# Editing a nanobody against SecB

The target is the protein export chaperone SecB from Rhodobacterales, possibly a single domain of it: MQPDIQVAVSLDARKRPADHQYEVINKFKVTSKNKVNGDTLFLMELEYGGIFHVEGVADEQMHPFLLIECPRLLFPFIRRIISDVTRDGGFPPLNVDTVDFLALYRQELARRAAETQPAQVS

The starting binder is a nanobody (VHH): EVQLVESGGGQVETGGSLRLSCQASGSTESISSMAWFRQRPGKEREFVATIDYLTDKTTYGSSVKGRFTISRDNAKSTVYLQMNSLKPEDTAVYYCYAFKFFSSSWGQGTQVTVSS

Folding the sequences together gives this model.
Amino acid sequence: MQPDIQVAVSLDARKRPADHQYEVINKFKVTSKNKVNGDTLFLMELEYGGIFHVEGVADEQMHPFLLIECPRLLFPFIRRIISDVTRDGGFPPLNVDTVDFLALYRQELARRAAETQPAQVS
Amino acid sequence: EVQLVESGGGQVETGGSLRLSCQASGSTESISSMAWFRQRPGKEREFVATIDYLTDKTTYGSSVKGRFTISRDNAKSTVYLQMNSLKPEDTAVYYCYAFKFFSSSWGQGTQVTVSS
Repeated sequence: MQPDIQVAVSLDARKRPADHQYEVINKFKVTSKNKVNGDTLFLMELEYGGIFHVEGVADEQMHPFLLIECPRLLFPFIRRIISDVTRDGGFPPLNVDTVDFLALYRQELARRAAETQPAQVS
Repeated sequence: EVQLVESGGGQVETGGSLRLSCQASGSTESISSMAWFRQRPGKEREFVATIDYLTDKTTYGSSVKGRFTISRDNAKSTVYLQMNSLKPEDTAVYYCYAFKFFSSSWGQGTQVTVSS
């Protein structure tokens, strides 16, 4: 029986009080449901963060770096945690597909632009 | 969710000053930028100012540049708009806007009226 897996991904980035330090957090919500009757088989929520020392990045490149590149660096650890936790929970290990963090970032820029039209360009 | 409450609006004479405040509450730690927009009578909503929390960069609309200053107080989750040299054309409802990745919030607005 093949379950219906849904994965929702969101991101945060925050400047820390210490110079050149930023916190980047990947948030994953994984829902598994029985395809036949719609019953929830499991729900997993994961927040995985890293602290990054960032120097020599121009202001206009800071958002792409923190919200595309940093999440990419964190993703292998997240993928392993999800696989391990699903196996330990008595389910087949779930290997989450590679996330296109660039596409995710572009979607958020487009959403913000549409909501604030026409005055805001980021 | 983030909730935004604007205050500091009112009536002021041409050439006067006002400071608007926007208090954020709820899940404020993930706010990545704050902005002010305004809607003048009979006009579409327009951008006034923004402050980026990751870079501290500020940007202003051309009609307010040099007269308005956006700033923040991280300890109080509050953003301010200092409005100097006010003109009748600045009469509008001013809205606070908080951007988070994957969500956003608008305040209800505060009226600013600049008399001749």

The site on SecB joins a strand running from V9 to K15, a helical patch around M62 and H63, and a helix running from L104 to T116. The nanobody meets it with its CDR loops and some framework residues. Numbering is sequential along each chain and follows no antibody scheme. All structures and outcomes here come from computed predictions, and nothing is measured. Each mutant edits the nanobody of the best design so far and is compared with that design.

## CDR2 and CDR3 near target H63 and R111

Q: What happens when D52N in CDR2 is combined with F101H in CDR3?

A: The mutant scores far below the starting design. Binder D52 hydrogen-bonds to target H63, and binder F101 rests against target L67 and E108. The edits remove a negative charge and make a hydrophobic ring polar. No reliable pose emerges, and either edit could be responsible.

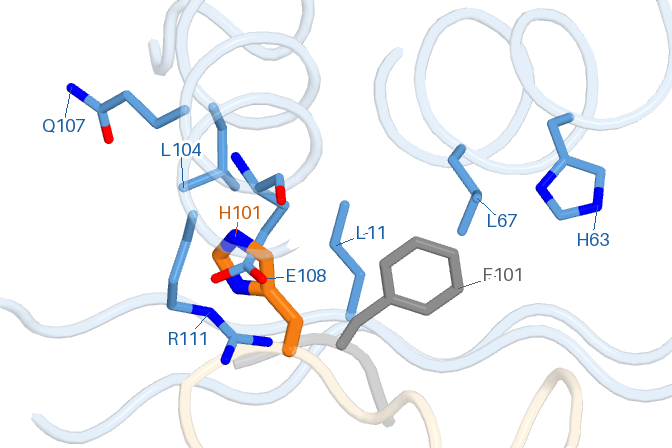
F101H laid onto the earlier pose near target L11, L67, L104 and E108, with the old side chain gray, the new one orange and target residues blue. Each close-up shows one of several predicted models, with close polar atoms joined by dashes; some don't hold up in repeat predictions, and the text doesn't count them.

Q: How does S103R in CDR3 fare?

A: It is expected to be a much weaker binder. The original serine only grazes target R111, and the mutant cannot be placed with confidence. A long, positive side chain beside another arginine may bring both crowding and repulsion.

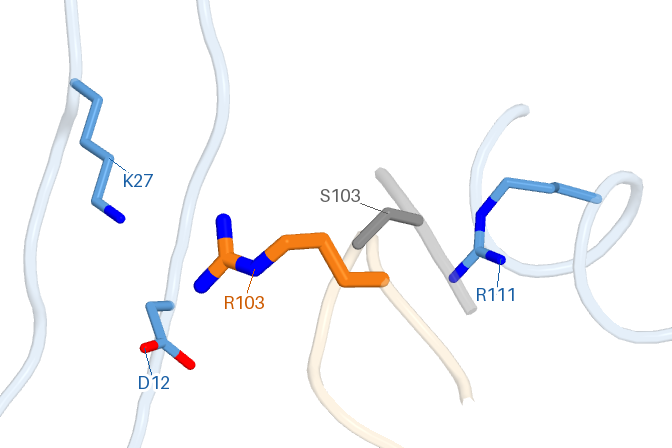
S103R with target D12, K27 and R111.

Q: And S103K, at the same position?

A: This mutant is inferior by the score, though less drastically. Its pose is also uncertain. Lysine shares arginine's positive charge, so both results suggest that such side chains sit poorly beside target R111. The starting design remains the best so far.

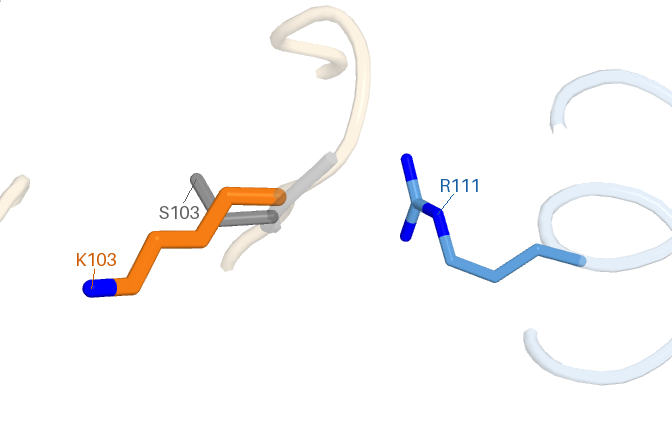
S103K with target R111.

## Across the three CDRs

Q: What does S32D do in CDR1?

A: It scores above the starting design and is carried forward. Serine has no lasting contact with SecB, whereas aspartate forms a salt bridge with target R112 and lies against target H63. Pairing opposite charges is the likely benefit. Nearby, the contact with target L11 passes from binder F102 to F101.

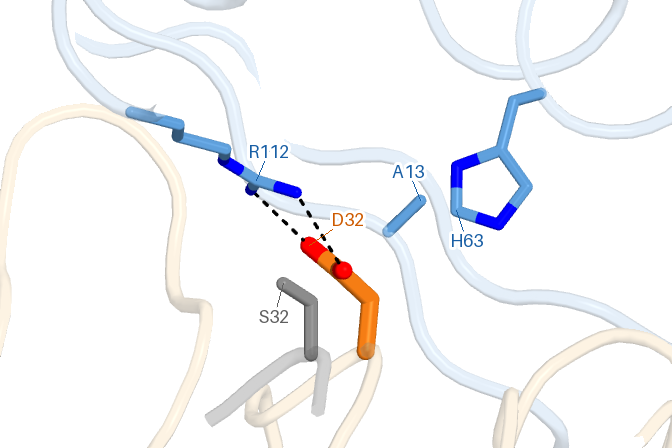
S32D with target A13, H63 and R112.

Q: What comes of T55Y in CDR2?

A: The score falls far below that of the best design so far. Threonine fits against target D59 and M62, but the tyrosine mutant has no dependable pose. A large, rigid ring may be too much for this spot on the helix.

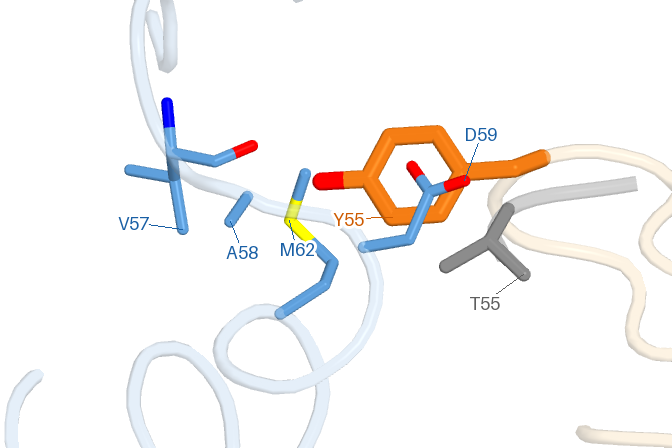
T55Y laid onto the earlier pose, with target V57, A58, D59 and M62.

Q: How does the design respond to F102D in CDR3?

A: A much weaker binder is predicted. Binder F102 leans on target L104 and E108, and its backbone hydrogen-bonds to E108. Aspartate gives up the ring and would put a negative charge near that glutamate, which may be why no convincing complex is found.

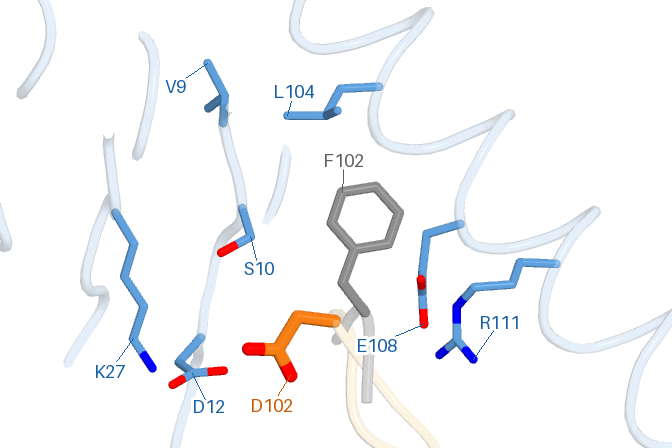
F102D laid onto the earlier pose, with target V9, S10, L104, E108 and R111.

Q: What about Y53R in CDR2?

A: By the score, it is greatly inferior. The tyrosine merely brushes target K15, so its contacts say little about the drop, and the mutant's pose is unreliable. An added positive charge near target R14 and K15 is one possible cause.

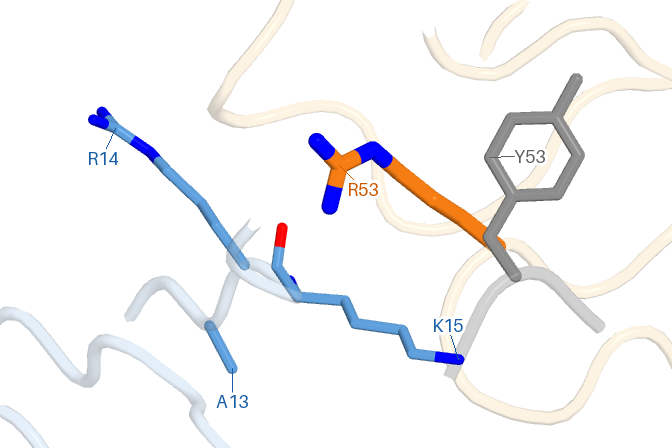
Y53R with target A13, R14 and K15.

Q: Where does E29L in CDR1 leave the design?

A: It scores below the best design so far. Glutamate and leucine both lie against target R14, so the contacts alone do not explain the difference. Glutamate may offer the arginine an electrostatic attraction that leucine cannot.

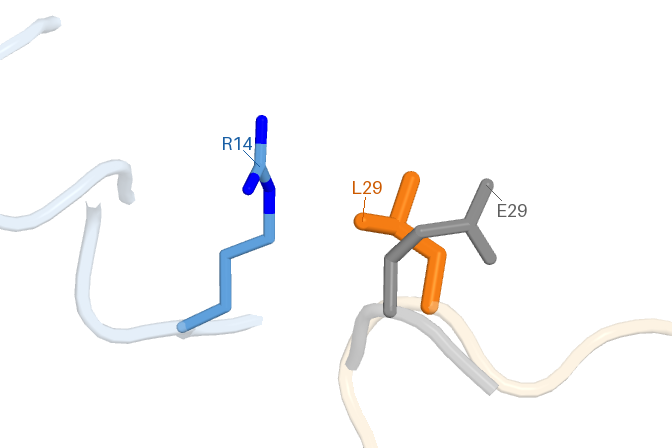
E29L with target R14.

## Along the target helices

Q: What follows from pairing D52H in CDR2 with Y97Q in CDR3?

A: The pair is expected to bind far more weakly. Before the edits, binder D52 hydrogen-bonds to target H63, while binder Y97 hydrogen-bonds to target E115 and touches T116. Afterwards the complex is too uncertain to read. Both mutants that replace D52 do badly, but each carries a second edit, so the aspartate's importance is unproven.

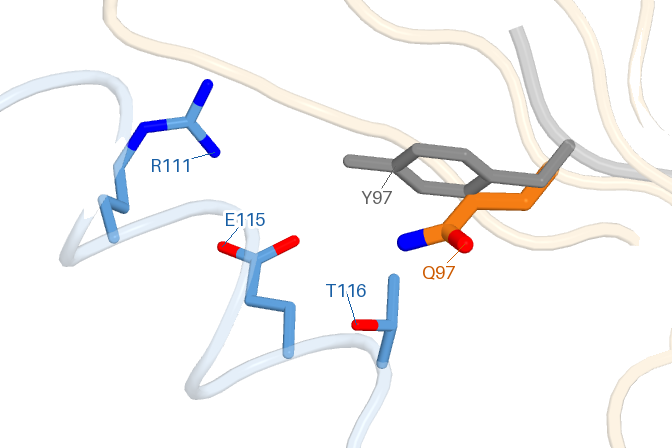
Y97Q with target R111, E115 and T116.

Q: What is the effect of S104K in CDR3?

A: This mutant scores far lower than the best design so far. Binder S104 hydrogen-bonds to target E115. Lysine might in principle pair with that glutamate, yet no trustworthy pose results. Its length, or its charge so near target R111, may get in the way.

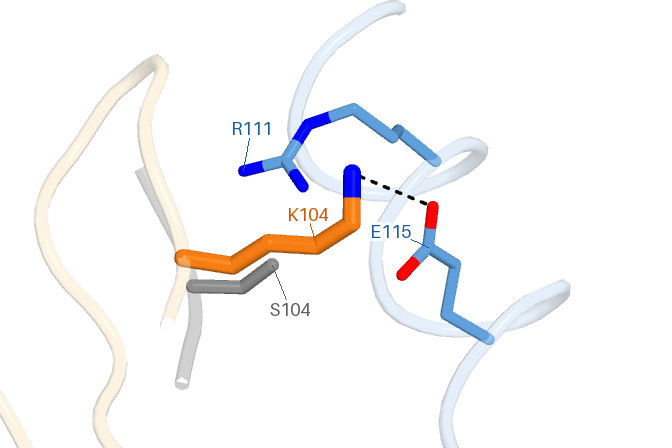
S104K with target R111 and E115.

Q: How does F101V in CDR3 turn out?

A: It is inferior by a wide margin in score. Binder F101 nestles among target L11, L67, L104, Y105 and E108, a largely hydrophobic pocket. Valine is hydrophobic too, but probably too short to fill that space, and the mutant has no well-defined pose.

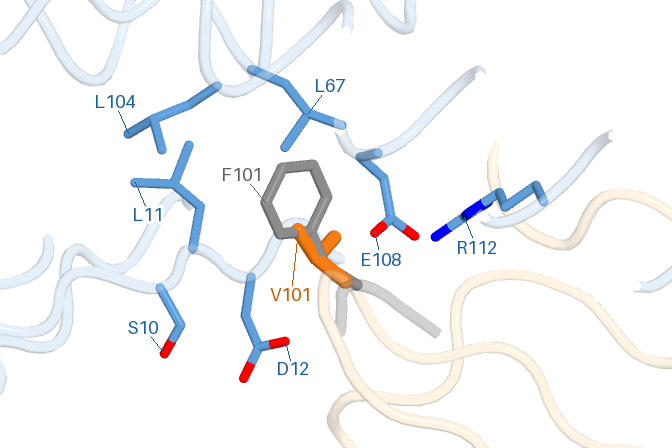
F101V with target L11, L67, L104 and E108.

Q: What does T55N bring to CDR2?

A: The prediction is for a much weaker binder. Threonine's fit against target D59 and M62 gives way to an uncertain complex. Asparagine is more polar and lacks threonine's methyl group, so it may be a poor partner for the methionine. Taken with T55Y, this suggests that both polarity and shape matter here.

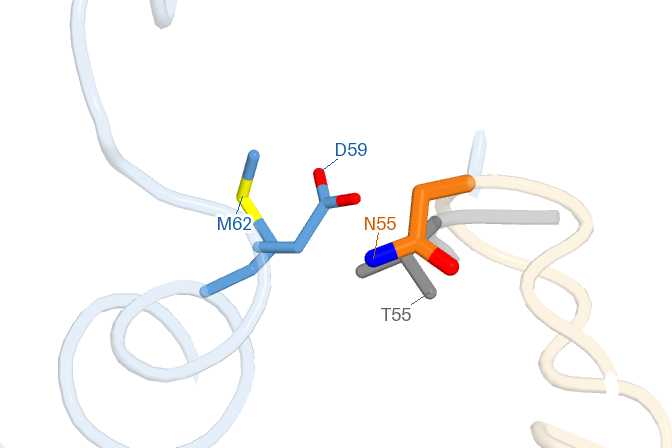
T55N laid onto the earlier pose, with target D59 and M62.

Q: How does Y97I in CDR3 compare?

A: It scores far above the best design so far and takes its place, retaining S32D. Tyrosine's hydrogen bond to target E115 and its contact with T116 disappear, and isoleucine makes no steady contact of its own. Elsewhere, binder S30 gains a hydrogen bond to target R14, and binder K100 a backbone hydrogen bond to target R112. The benefit therefore seems indirect, perhaps because the smaller side chain lets the loops settle differently.

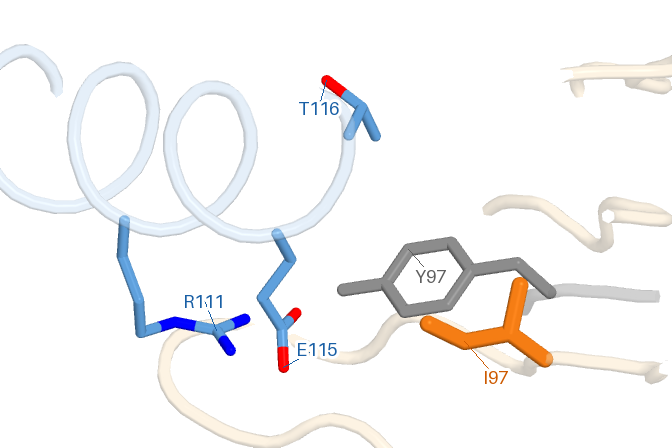
Y97I with target R111, E115 and T116.

## Between the strand and the helices

Q: What happens with T55L in CDR2 and F102W in CDR3 together?

A: The mutant is superior by the score, and both edits are carried forward. Binder L55 keeps threonine's contacts with target D59 and M62 and reaches H63 as well. Binder W102 preserves the contacts with target L104, Q107 and E108, adds S10, and hydrogen-bonds to the backbone of target V9. Tryptophan has a ring NH for such a bond, which phenylalanine lacks.

Binder F101 also gains contact with target S10, and binder S104 with target E115. Meanwhile, binder D32 and D52 no longer press against target H63, nor binder S30 against target D12. Neither edit is tested alone, so the credit cannot be divided.

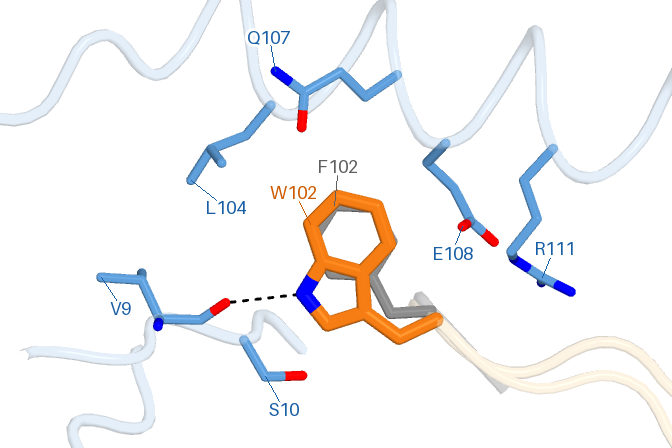
F102W with target V9, S10, L104, Q107 and E108.

Q: What do W102Y and S104Y do as a pair in CDR3?

A: They score far below the best design so far. Binder Y102 still touches target S10 and L104 and keeps the backbone bond to E108, but loses the bond to V9 and the packing against Q107 and E108. Binder Y104 lies against target R111 and E115, trading serine's hydrogen bond to R111 for one to E115.

Binder F101 and S30 pick up contacts, but binder R45 loses its bonds to the backbone of target E115 and Q117, and binder E29 its backbone bond to target R14. The interface appears to shift, and either edit could be the cause.

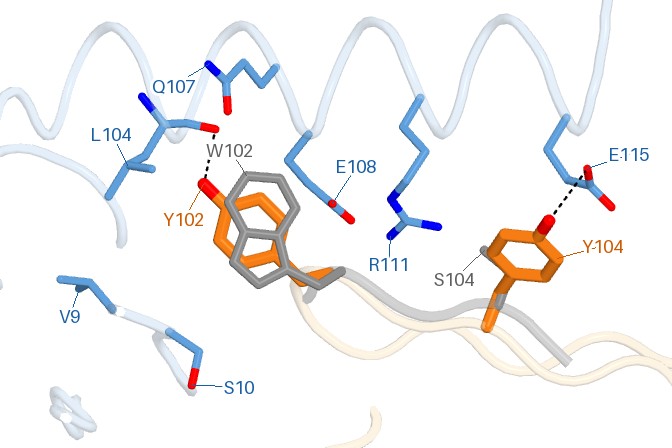
W102Y and S104Y with target V9, S10, L104, E108, R111 and E115.

Q: What does L55W change in CDR2?

A: This mutant is expected to be a far weaker binder. Tryptophan touches the same target residues as leucine: D59, M62 and H63. Around it, however, binder D52 loses its hydrogen bond to target H63, binder D56 its salt bridge with target K15, and binder E29 its backbone bond to target R14. Contacts gained by binder F101 and S104 apparently do not compensate. As with tyrosine here, bulk is the likely problem, perhaps displacing the loop.

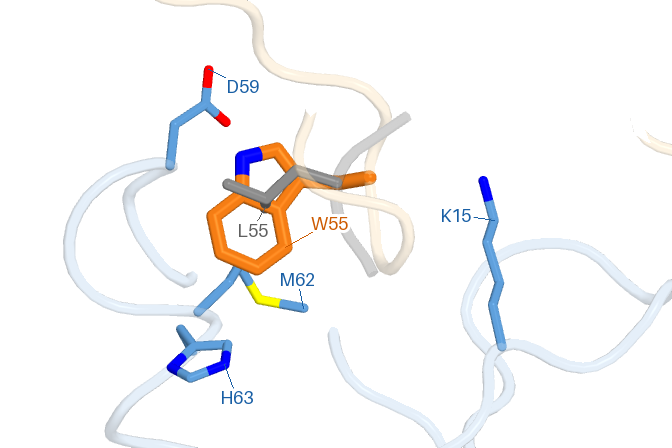
L55W with target K15, D59, M62 and H63.

Q: How does L54M in CDR2 perform?

A: It is inferior to the best design so far by the score. Binder L54 sits between target A13 and R14 on the strand and H63 and L66 on the helix. Methionine keeps these contacts except R14, and binder E29 also stops packing against that arginine. Branched leucine seems to fit the gap better than the slimmer, more flexible methionine.

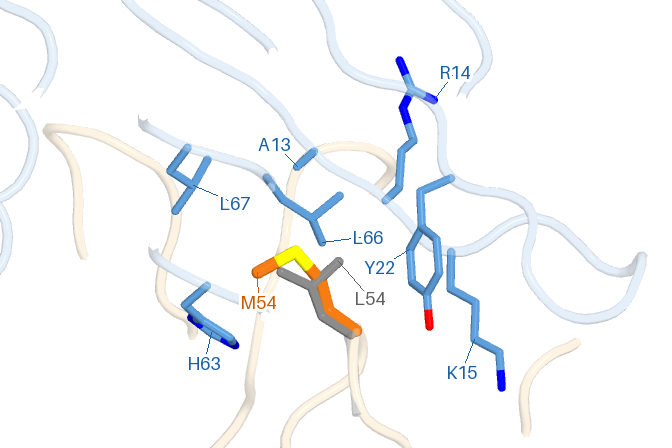
L54M with target A13, R14, H63 and L66.

## What SecB wants from a binder

The best design overall carries S32D, T55L, Y97I and F102W. It scores far above the start, and its interface is predicted with confidence.

Its sequence is: EVQLVESGGGQVETGGSLRLSCQASGSTESIDSMAWFRQRPGKEREFVATIDYLLDKTTYGSSVKGRFTISRDNAKSTVYLQMNSLKPEDTAVYYCIAFKFWSSSWGQGTQVTVSS

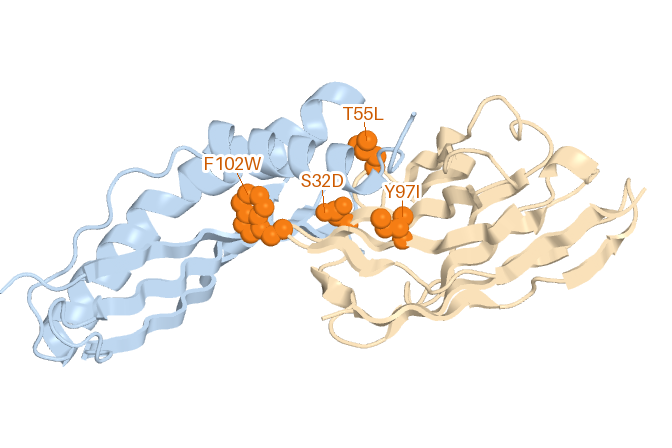
The whole final complex, with the target pale blue, the binder pale orange and the side chains that differ from the start as orange spheres.

The predictions favor large aromatic side chains in CDR3. Binder F101 lies against target S10, L11, L104 and E108, and binder W102 bridges the V9 strand and the E108 helix. In CDR2 they favor medium-sized aliphatic residues, with L54 between strand and helix and L55 against target M62. The support for L55 and W102 comes from their joint introduction.

Around these, acidic binder residues complement the target: D32 with R112, D56 with K15, E29 beside R14 and D52 hydrogen-bonded to H63. Serine is the best residue tried at binder positions 103 and 104, beside target R111. Isoleucine is favored at binder position 97 despite making no steady contact. Binder F37, R45, F99 and W106 hold the target helix around E115 and T116, though none is tested by an edit.

The predictions argue against positive charges at binder positions 53, 103 and 104, aromatic rings or asparagine at 55, and replacing the rings at 101 and 102 with small side chains.